# A minibinder on a hemerythrin-like domain

The surface we are looking at joins a helix, a neighboring loop and the chain's N-terminal stretch, with greasy side chains in the middle and charges around the rim. It belongs to a hemerythrin-like domain-containing protein from an unclassified Candidatus Accumulibacter. Nobody has measured binding here: every structure and outcome comes from a prediction model.

Here is the target: MTQMRTLVKWDDSYSLELPEIDAQHRTLLELINSLWQAIVTQTSAEHLLPHVEALERYTLTHFAEEEQFMLASGYPRLEEHRAAHRSFEQRIAGEKAIVLDGGFVRLDLVRFLNDWLINHILVVDKDYAQYVKQGERPSSFLGRFFRKFA

And here is the starting binder, 92 residues long: QNKIRRILEVTKSDAKFLRKVAKSGDVTAEQMEDFQDEFESSDNFPGKLVKEIIEAKHERNGPDAKVSITLEPLEDVKDADGDISMYRLIIE

Folding the sequences together gives this model.
């Protein structure tokens, strides 16, 4: 049987106990692992670029939804989060442009995606999850958030 | 016969590490044990990539397949000190 090649495996410690955000984080990990699988088995730019583009596209959606959650909850560090998201988006667009300009896929892009995403989940998004969990919000407030994504 | 090549661009720092594996010549599945330390360092991202690519080739072509690793300097890409800063990693 063909083995799925994974760069990052979901770990329960990654859970923010926010089911909609956790599901989005799992999807991001799957997209990174899909790119990794493509690099391991097929490395031409023709085959890799769609994986980079899919990851880029999903990340933009995920960041926009995270920012809406943070805005609606009154999270005090929203602007720091937004800045990190913009920096990631600019980095990905720049790396993609290098590949489109005739470069080969760079290992630094994959390393960046892995390192940045794990840090984002473990440090940055956990701070938000703790803010929400520590009673700054009523339960109905959280229910209204998650109904938006159901 | 390895018609499908894996080609990546890697930094000088990554190439320095990978050169140890590249100097081994062709690698069979049995010979992977000789590089366990090089592949299994927890902070060695290039080792993990090379290991995964070699294992995928052995899964496809059999454990006796010889997988070669080549590092070619990108002669036109240099750092501020004039040293080669990027390499083309070829696994076939």
């Amino acid at each position: 049987m063909t083995q799925m090649r994974t760069l990052v495996k979901w770990d329960d410690s990654y859970s923010l106990e926010l089911p909609e955000i956790d599901a989005q984080h799992r999807t991001l990990l799957e997209l990174i692992n899909s790119l990794w699988q493509a690099i391991v088995t097929q490395t031409s730019a023709e085959h890799l670029l769609p994986h980079v583009e899919a990851l880029e596209r999903y990340t933009l959606t995920h960041f926009a939804e995270e920012e809406q959650f943070m805005l609606a909850s009154g999270y005090p560090r929203l602007e720091e989060h937004r800045a990190a998201h913009r920096s990631f988006e600019q980095r990905i667009a720049g790396e993609k442009a290098i590949v489109l300009d005739g470069g080969f896929v760079r290992l630094d892009l994959v390393r960046f995606l892995n390192d940045w995403l794990i840090n984002h989940i473990l440090v940055v998004d956990k701070d938000y999850a703790q803010y929400v969990k520590q009673g700054e919000r009523p339960s109905s407030f959280l229910g209204r958030f998650f109904r938006k994504f159901a | 016969q390895n018609k499908i090549r894996r080609i990546l661009e890697v930094t000088k720092s990554d190439a320095k590490f990978l050169r140890k594996v590249a100097k081994s010549g062709d690698v069979t599945a049995e010979q992977m044990e000789d590089f366990q330390d090089e592949f299994e360092s927890s902070d060695n991202f290039p080792g993990k990539l090379v290991k995964e690519i070699i294992e995928a080739k052995h899964e496809r072509n059999g454990p006796d397949a010889k997988v070669s690793i080549t590092l070619e300097p990108l002669e036109d890409v240099k750092d501020a000190d004039g040293d080669i800063s990027m390499y083309r990693l070829i696994i076939e």

The binder's first strand runs along the target's F104 to L107, while its third helix covers the target's L7, W36 and V40. Each variant is built on the best design so far, the working design, and compared with it.

## The first strand and the third helix

We begin with L8A. The binder's L8 rests against the target's I39 and V105. After this edit, predicted affinity is about the same, so we keep leucine. The alanine touches the target's L107 instead, and the binder's E55 loses its salt bridge to the target's R5. Neither the leucine nor that bridge seems essential in this pose.

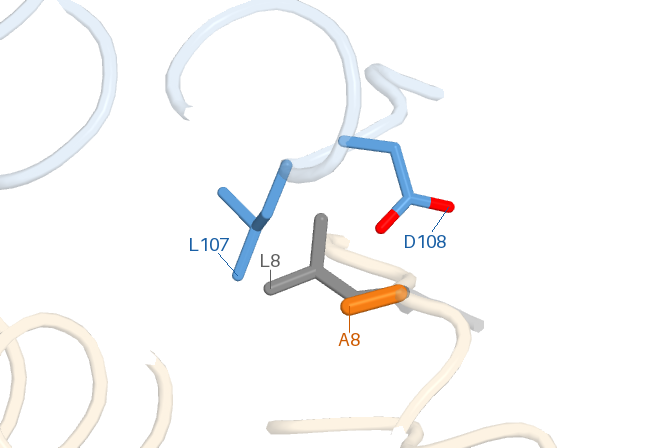
L8A near the target's L107 and D108, old binder overlaid on the new pose, with the old side chain gray, the new one orange and target residues blue. Each close-up shows one of several predicted models, with close polar atoms joined by dashes; the text goes by what most predictions agree on, which may be fewer bonds.

Now L49I with E55D. The binder's L49 lies against the target's W36 and L107, and E55 pairs with the target's R5. For these edits, modelled binding worsens, and we drop both. The model cannot place the binder reliably. Isoleucine branches close to the backbone and aspartate has less reach, so either could be responsible.

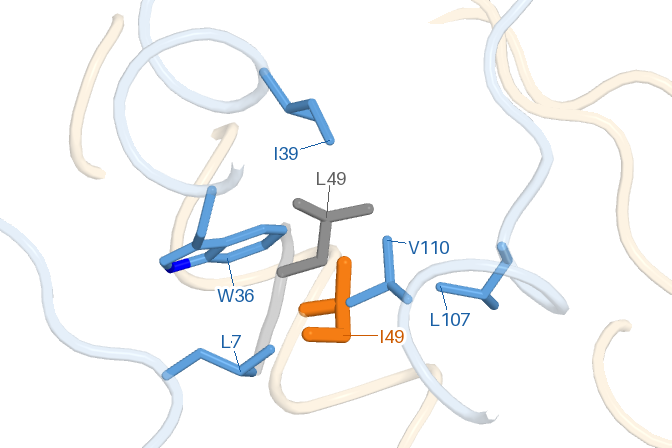
L49I with the target's L7, W36, I39, L107 and V110.

Next come R5E and R88V. The binder's R5 makes a backbone hydrogen bond to the target's T43, and R88 leans on the target's F104. With the working design as baseline, the pair lowers predicted affinity and is discarded. Glutamate only grazes T43, valine finds no lasting partner, and the binder's E9 loses its backbone bond to the target's L107. The strand seems to loosen, though we cannot say through which edit.

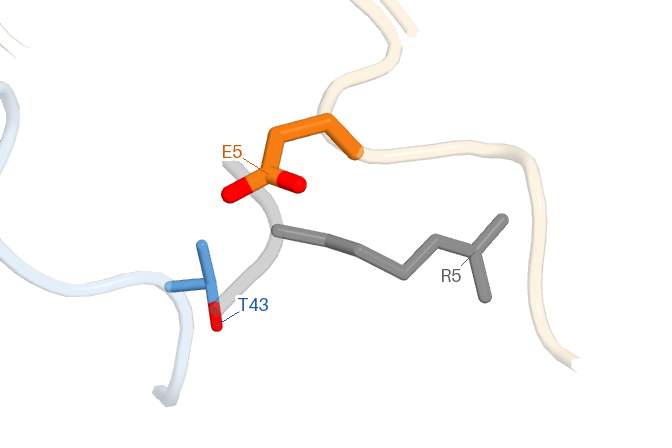
R5E beside the target's T43.

I7V removes one methyl group from a residue that touches the target's F104 and hydrogen-bonds through its backbone to the target's T43. The prediction is that it probably improves binding, and it enters the working design. Valine keeps both contacts. Farther away, the binder's E52 gains a hydrogen bond to the target's W36, and L49 trades the target's L107 for V40. Perhaps the smaller side chain lets the whole binder settle.

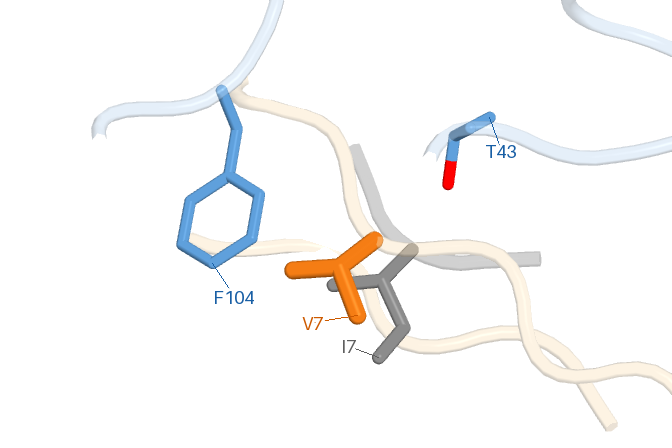
I7V with the target's T43 and F104.

Take E52D with H58Q. The binder's E52 touches the target's R5, W36 and V40, with that hydrogen bond to W36, while H58 has no regular partner. The computed effect is favorable for binding, and both are carried forward. Aspartate keeps the same contacts, glutamine stays clear of the target, and the binder's K48 gains a hydrogen bond to the backbone of the target's T6. A shorter acid may hold its bond with less flexibility, but neither edit is tested alone.

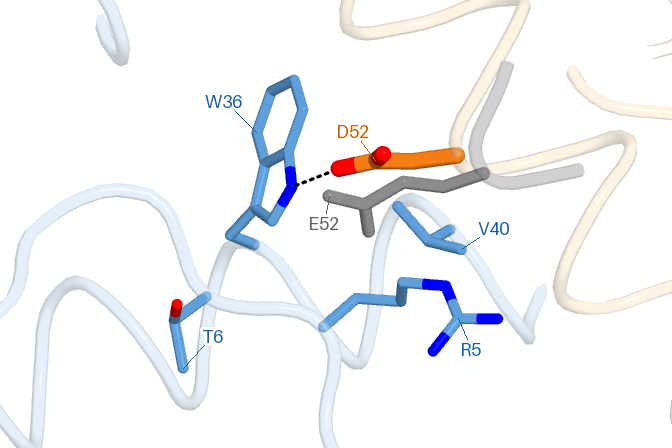
E52D among the target's R5, T6, W36 and V40.

## The strand between the target's helix and loop

R6K changes an arginine that hydrogen-bonds to the target's backbone from I39 through Q42. With it, the binder likely ranks alongside the working design in predicted binding, so arginine stays. Lysine keeps the bonds to V40 and Q42, which suggests the full network is dispensable.

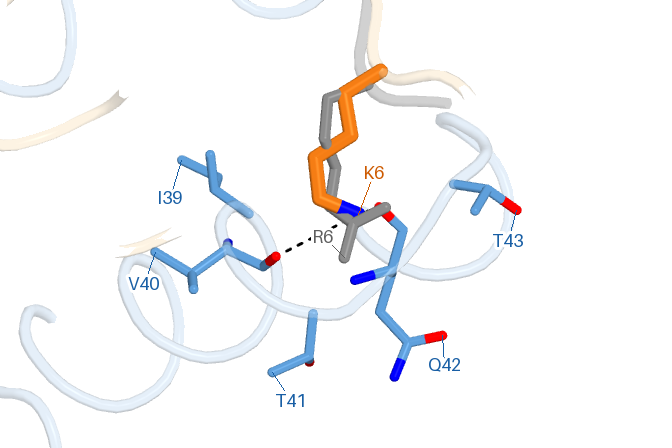
R6K beside the target's I39 through T43.

V10I enlarges a side chain resting on the target's L107. After this edit, expected affinity is essentially unchanged, and valine stays. Isoleucine touches the same leucine, and its extra carbon apparently finds nothing useful.

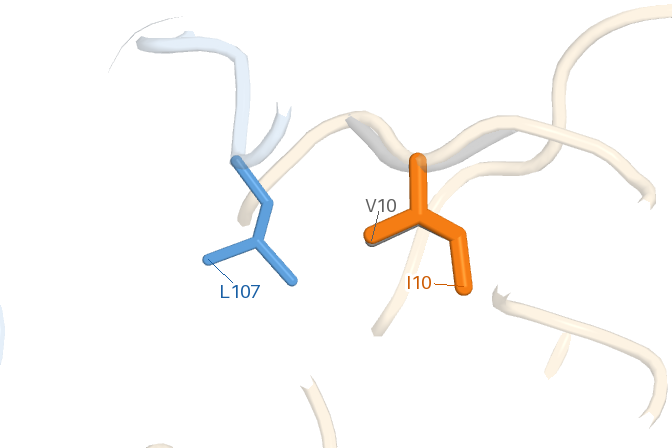
V10I beside the target's L107.

Now R6Y with L49M. The binder's R6 still bonds to the target's backbone around V40, and L49 contacts the target's W36 and L107. Here modelled binding improves, and both edits join the working design.

The binder shifts. Tyrosine lies against the target's I39, V105 and L107 and hydrogen-bonds to the backbone of I39. Methionine keeps leucine's partners and adds the target's L7 and V110. The strand also changes register: the binder's R5 and V7 now pair with the backbone of the target's V105, which E9 releases. An aromatic ring and a flexible nonpolar chain plausibly cover this greasy surface better, and they share the credit.

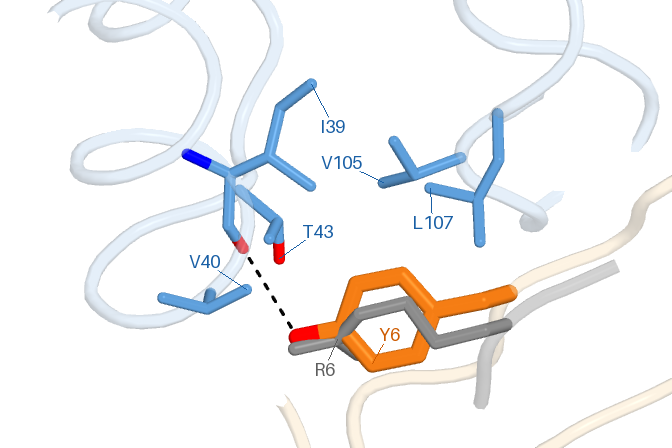
R6Y with the target's I39, V40, T43, V105 and L107, old binder overlaid on the new pose.

Y6R with V7I restores two starting residues. The binder's Y6 sits in the patch just described, while V7 touches the target's F104 and R106 and pairs with the backbone of V105 and L107. Against the working design, these edits lower predicted affinity, and we leave them behind. Arginine bonds to the backbone of the target's V40, isoleucine keeps only F104, and the strand slides back toward its earlier register. Methionine is still present, so it seems unable to hold the newer arrangement alone.

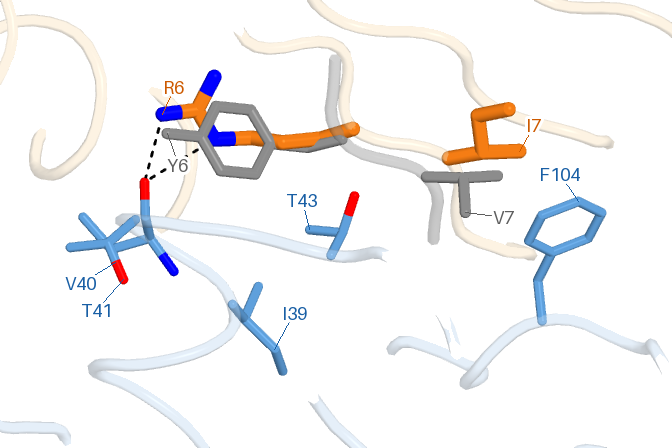
Y6R and V7I with the target's I39, V40, T41, T43 and F104, old binder overlaid on the new pose.

## Around the target's D108 and R111

L8A returns, this time with K48H. The binder's L8 now lies against the target's L107, D108 and R111, and K48 touches the target's L7 and bonds to its backbone. In the model the pair probably impairs binding, and it is dropped. Alanine hardly reaches L107 and D108, and histidine loses steady contact. Either loss could matter: alanine's earlier tolerance belongs to a different pose.

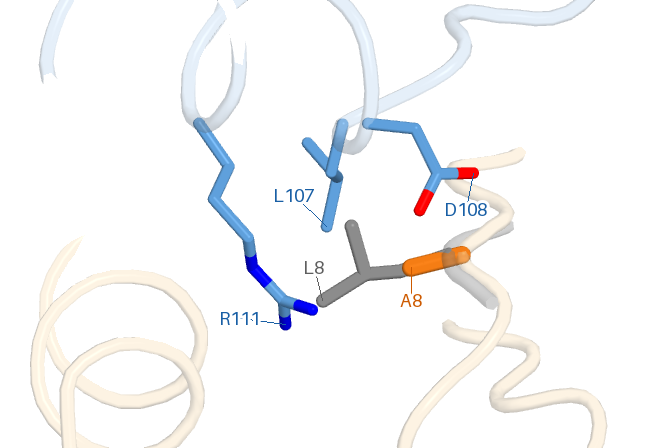
L8A with the target's L107, D108 and R111.

Consider E9H with R60M. The binder's E9 bonds through its backbone to the target's D108 and R111, with its negative charge close to D108. R60 bonds to the backbone of the target's V40. The computed effect is roughly neutral for binding, so neither is kept. Histidine preserves the backbone bonds and adds a hydrogen bond to D108, while methionine touches the target's T41. Relieving the repulsion may be worth little, or losing arginine's bond may cancel it.

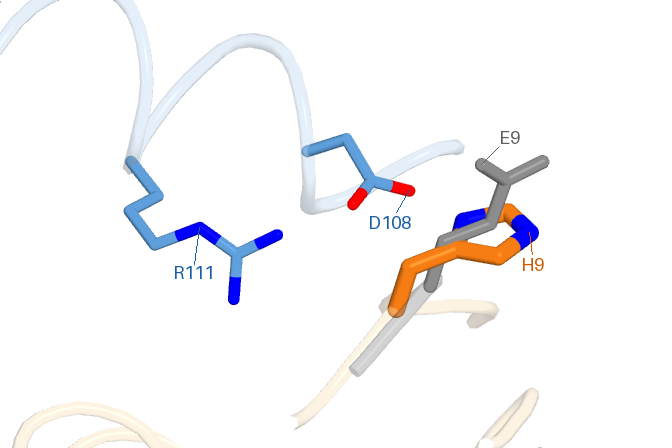
E9H with the target's D108 and R111.

Next, L8K with V10L. The binder's L8 contacts the target's L107, D108 and R111, and V10 just brushes R111. This variant likely ranks far below the working design in predicted binding, and we discard it. Lysine forms a salt bridge with D108, but positions 8 and 10 lose R111, as do the binder's E9 and F45. A new charge pair apparently cannot make up for the disturbed packing.

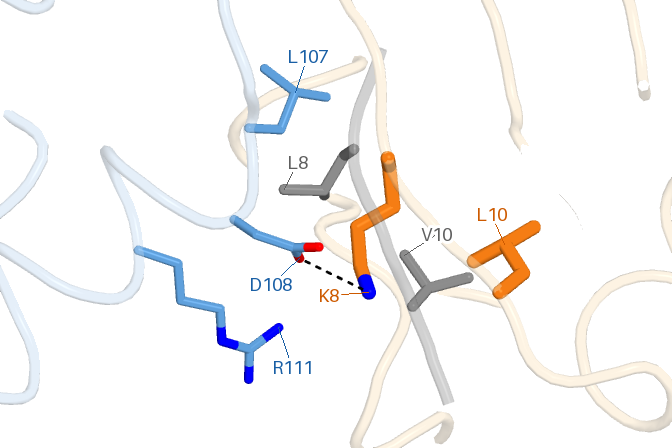
L8K and V10L with the target's L107, D108 and R111.

R5K comes with P46V. The binder's R5 rests on the target's F104 and pairs with the backbone of V105, while P46 skims the target's R111. After these edits, predicted affinity is about the same, and the working design stands. Both replacements keep those contacts, as we might expect when lysine offers a similar long stalk and the same backbone.

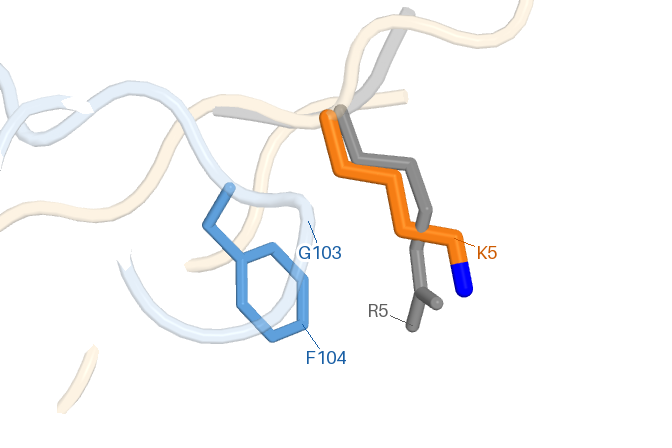
R5K beside the target's G103 and F104.

## The face around the target's W36 and R5

L8F with I53Y introduces two aromatic rings. The binder's L8 has its contacts with the target's L107, D108 and R111, and I53 rests on the target's W36. For this pair, modelled binding worsens sharply, and both are dropped. Phenylalanine touches the target's I39 and L107, tyrosine only grazes the target's V40, and the binder's M49 loses the target's L7 and V110. One or both rings may be too bulky for the helix to sit closely.

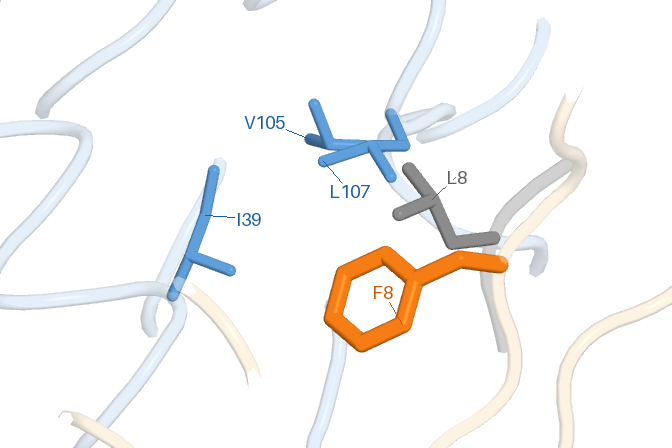
L8F with the target's I39, V105 and L107, old binder overlaid on the new pose.

Now L8W with D52R. We replace the same leucine, along with the aspartate that touches the target's R5 and hydrogen-bonds to its W36. Relative to the working design, this greatly lowers predicted affinity, and we keep neither. No dependable pose emerges. Tryptophan may crowd the strand, and arginine would bring positive charge near the target's R5, but we cannot separate the two.

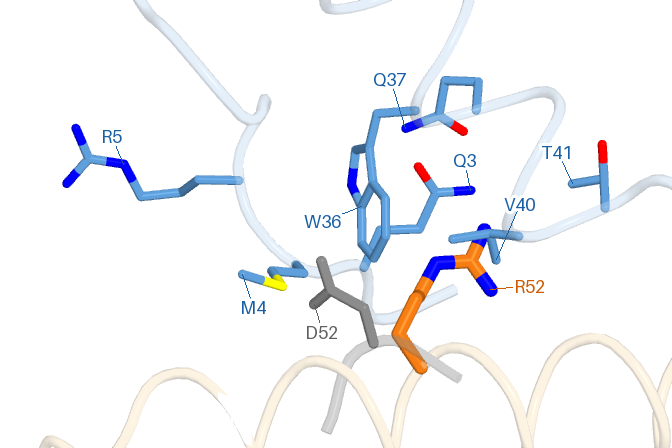
D52R with the target's Q3, M4, R5, W36, Q37, V40 and T41.

E55D is tried alone, at a glutamate that now hardly meets the target's R5. By the prediction, it probably makes no difference to binding, and glutamate stays. Aspartate is just as peripheral. That casts some suspicion on L49I in the earlier pairing, although E55 had a salt bridge then.

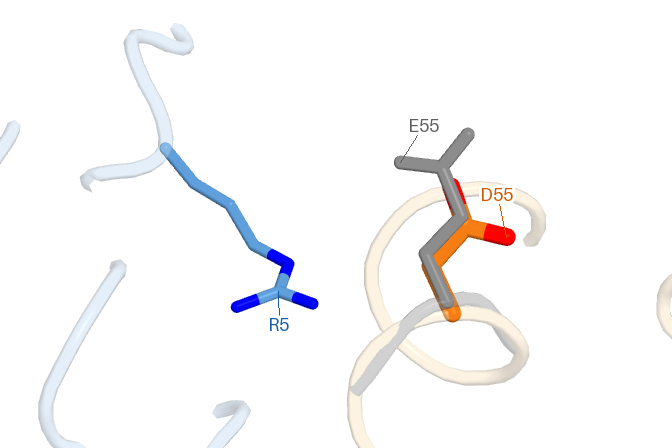
E55D near the target's R5.

D52V replaces the aspartate that contacts the target's R5 and W36. Its computed effect is strongly unfavorable for binding, and aspartate stays. The model finds no trustworthy placement. Valine has no charge, cannot accept tryptophan's hydrogen bond and suits helices poorly, and any of these could contribute.

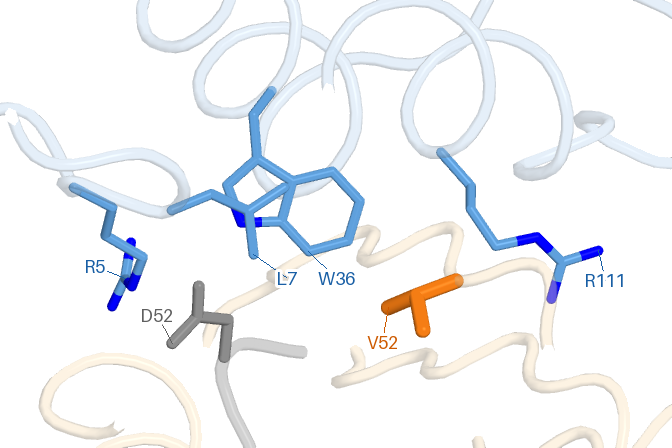
D52V with the target's R5, L7, W36 and R111, variant overlaid on the earlier design's pose.

## What this surface asks of a binder

The best design carries R6Y, I7V, L49M, E52D and H58Q. Its predicted binding is far better than the start's, and its interface is modelled with confidence.

Its sequence is: QNKIRYVLEVTKSDAKFLRKVAKSGDVTAEQMEDFQDEFESSDNFPGKMVKDIIEAKQERNGPDAKVSITLEPLEDVKDADGDISMYRLIIE

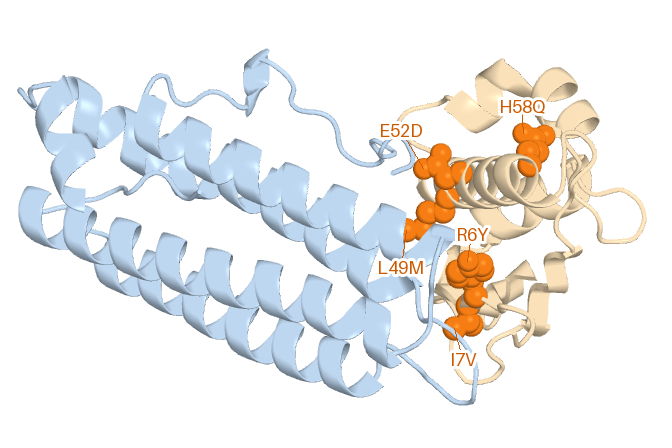
The final complex, target pale blue and binder pale orange, with side chains that differ from the start as orange spheres.

The predictions favor a strand that pairs with the backbone of the target's V105 and L107. On that strand, they favor tyrosine at position 6 against the target's I39, V105 and L107, a compact valine at 7 beside its F104, and leucine at 8 across its L107, D108 and R111.

On the binder's helix, they favor methionine at 49, reaching the target's L7, W36, L107 and V110, and an acid at 52 that accepts a hydrogen bond from W36. The binder's F45, K48 and I53 complete this face. Tyrosine, methionine and aspartate each arrive with a partner edit, so their separate shares are uncertain. The binder's positions 5, 9, 10, 46, 55 and 60 tolerate some changes without predicted gain.

The clearest thing to avoid is valine in place of the acid at 52. On evidence from paired edits, the predictions also disfavor aromatic or charged residues at 8, isoleucine at 49, arginine at 52 and tyrosine at 53.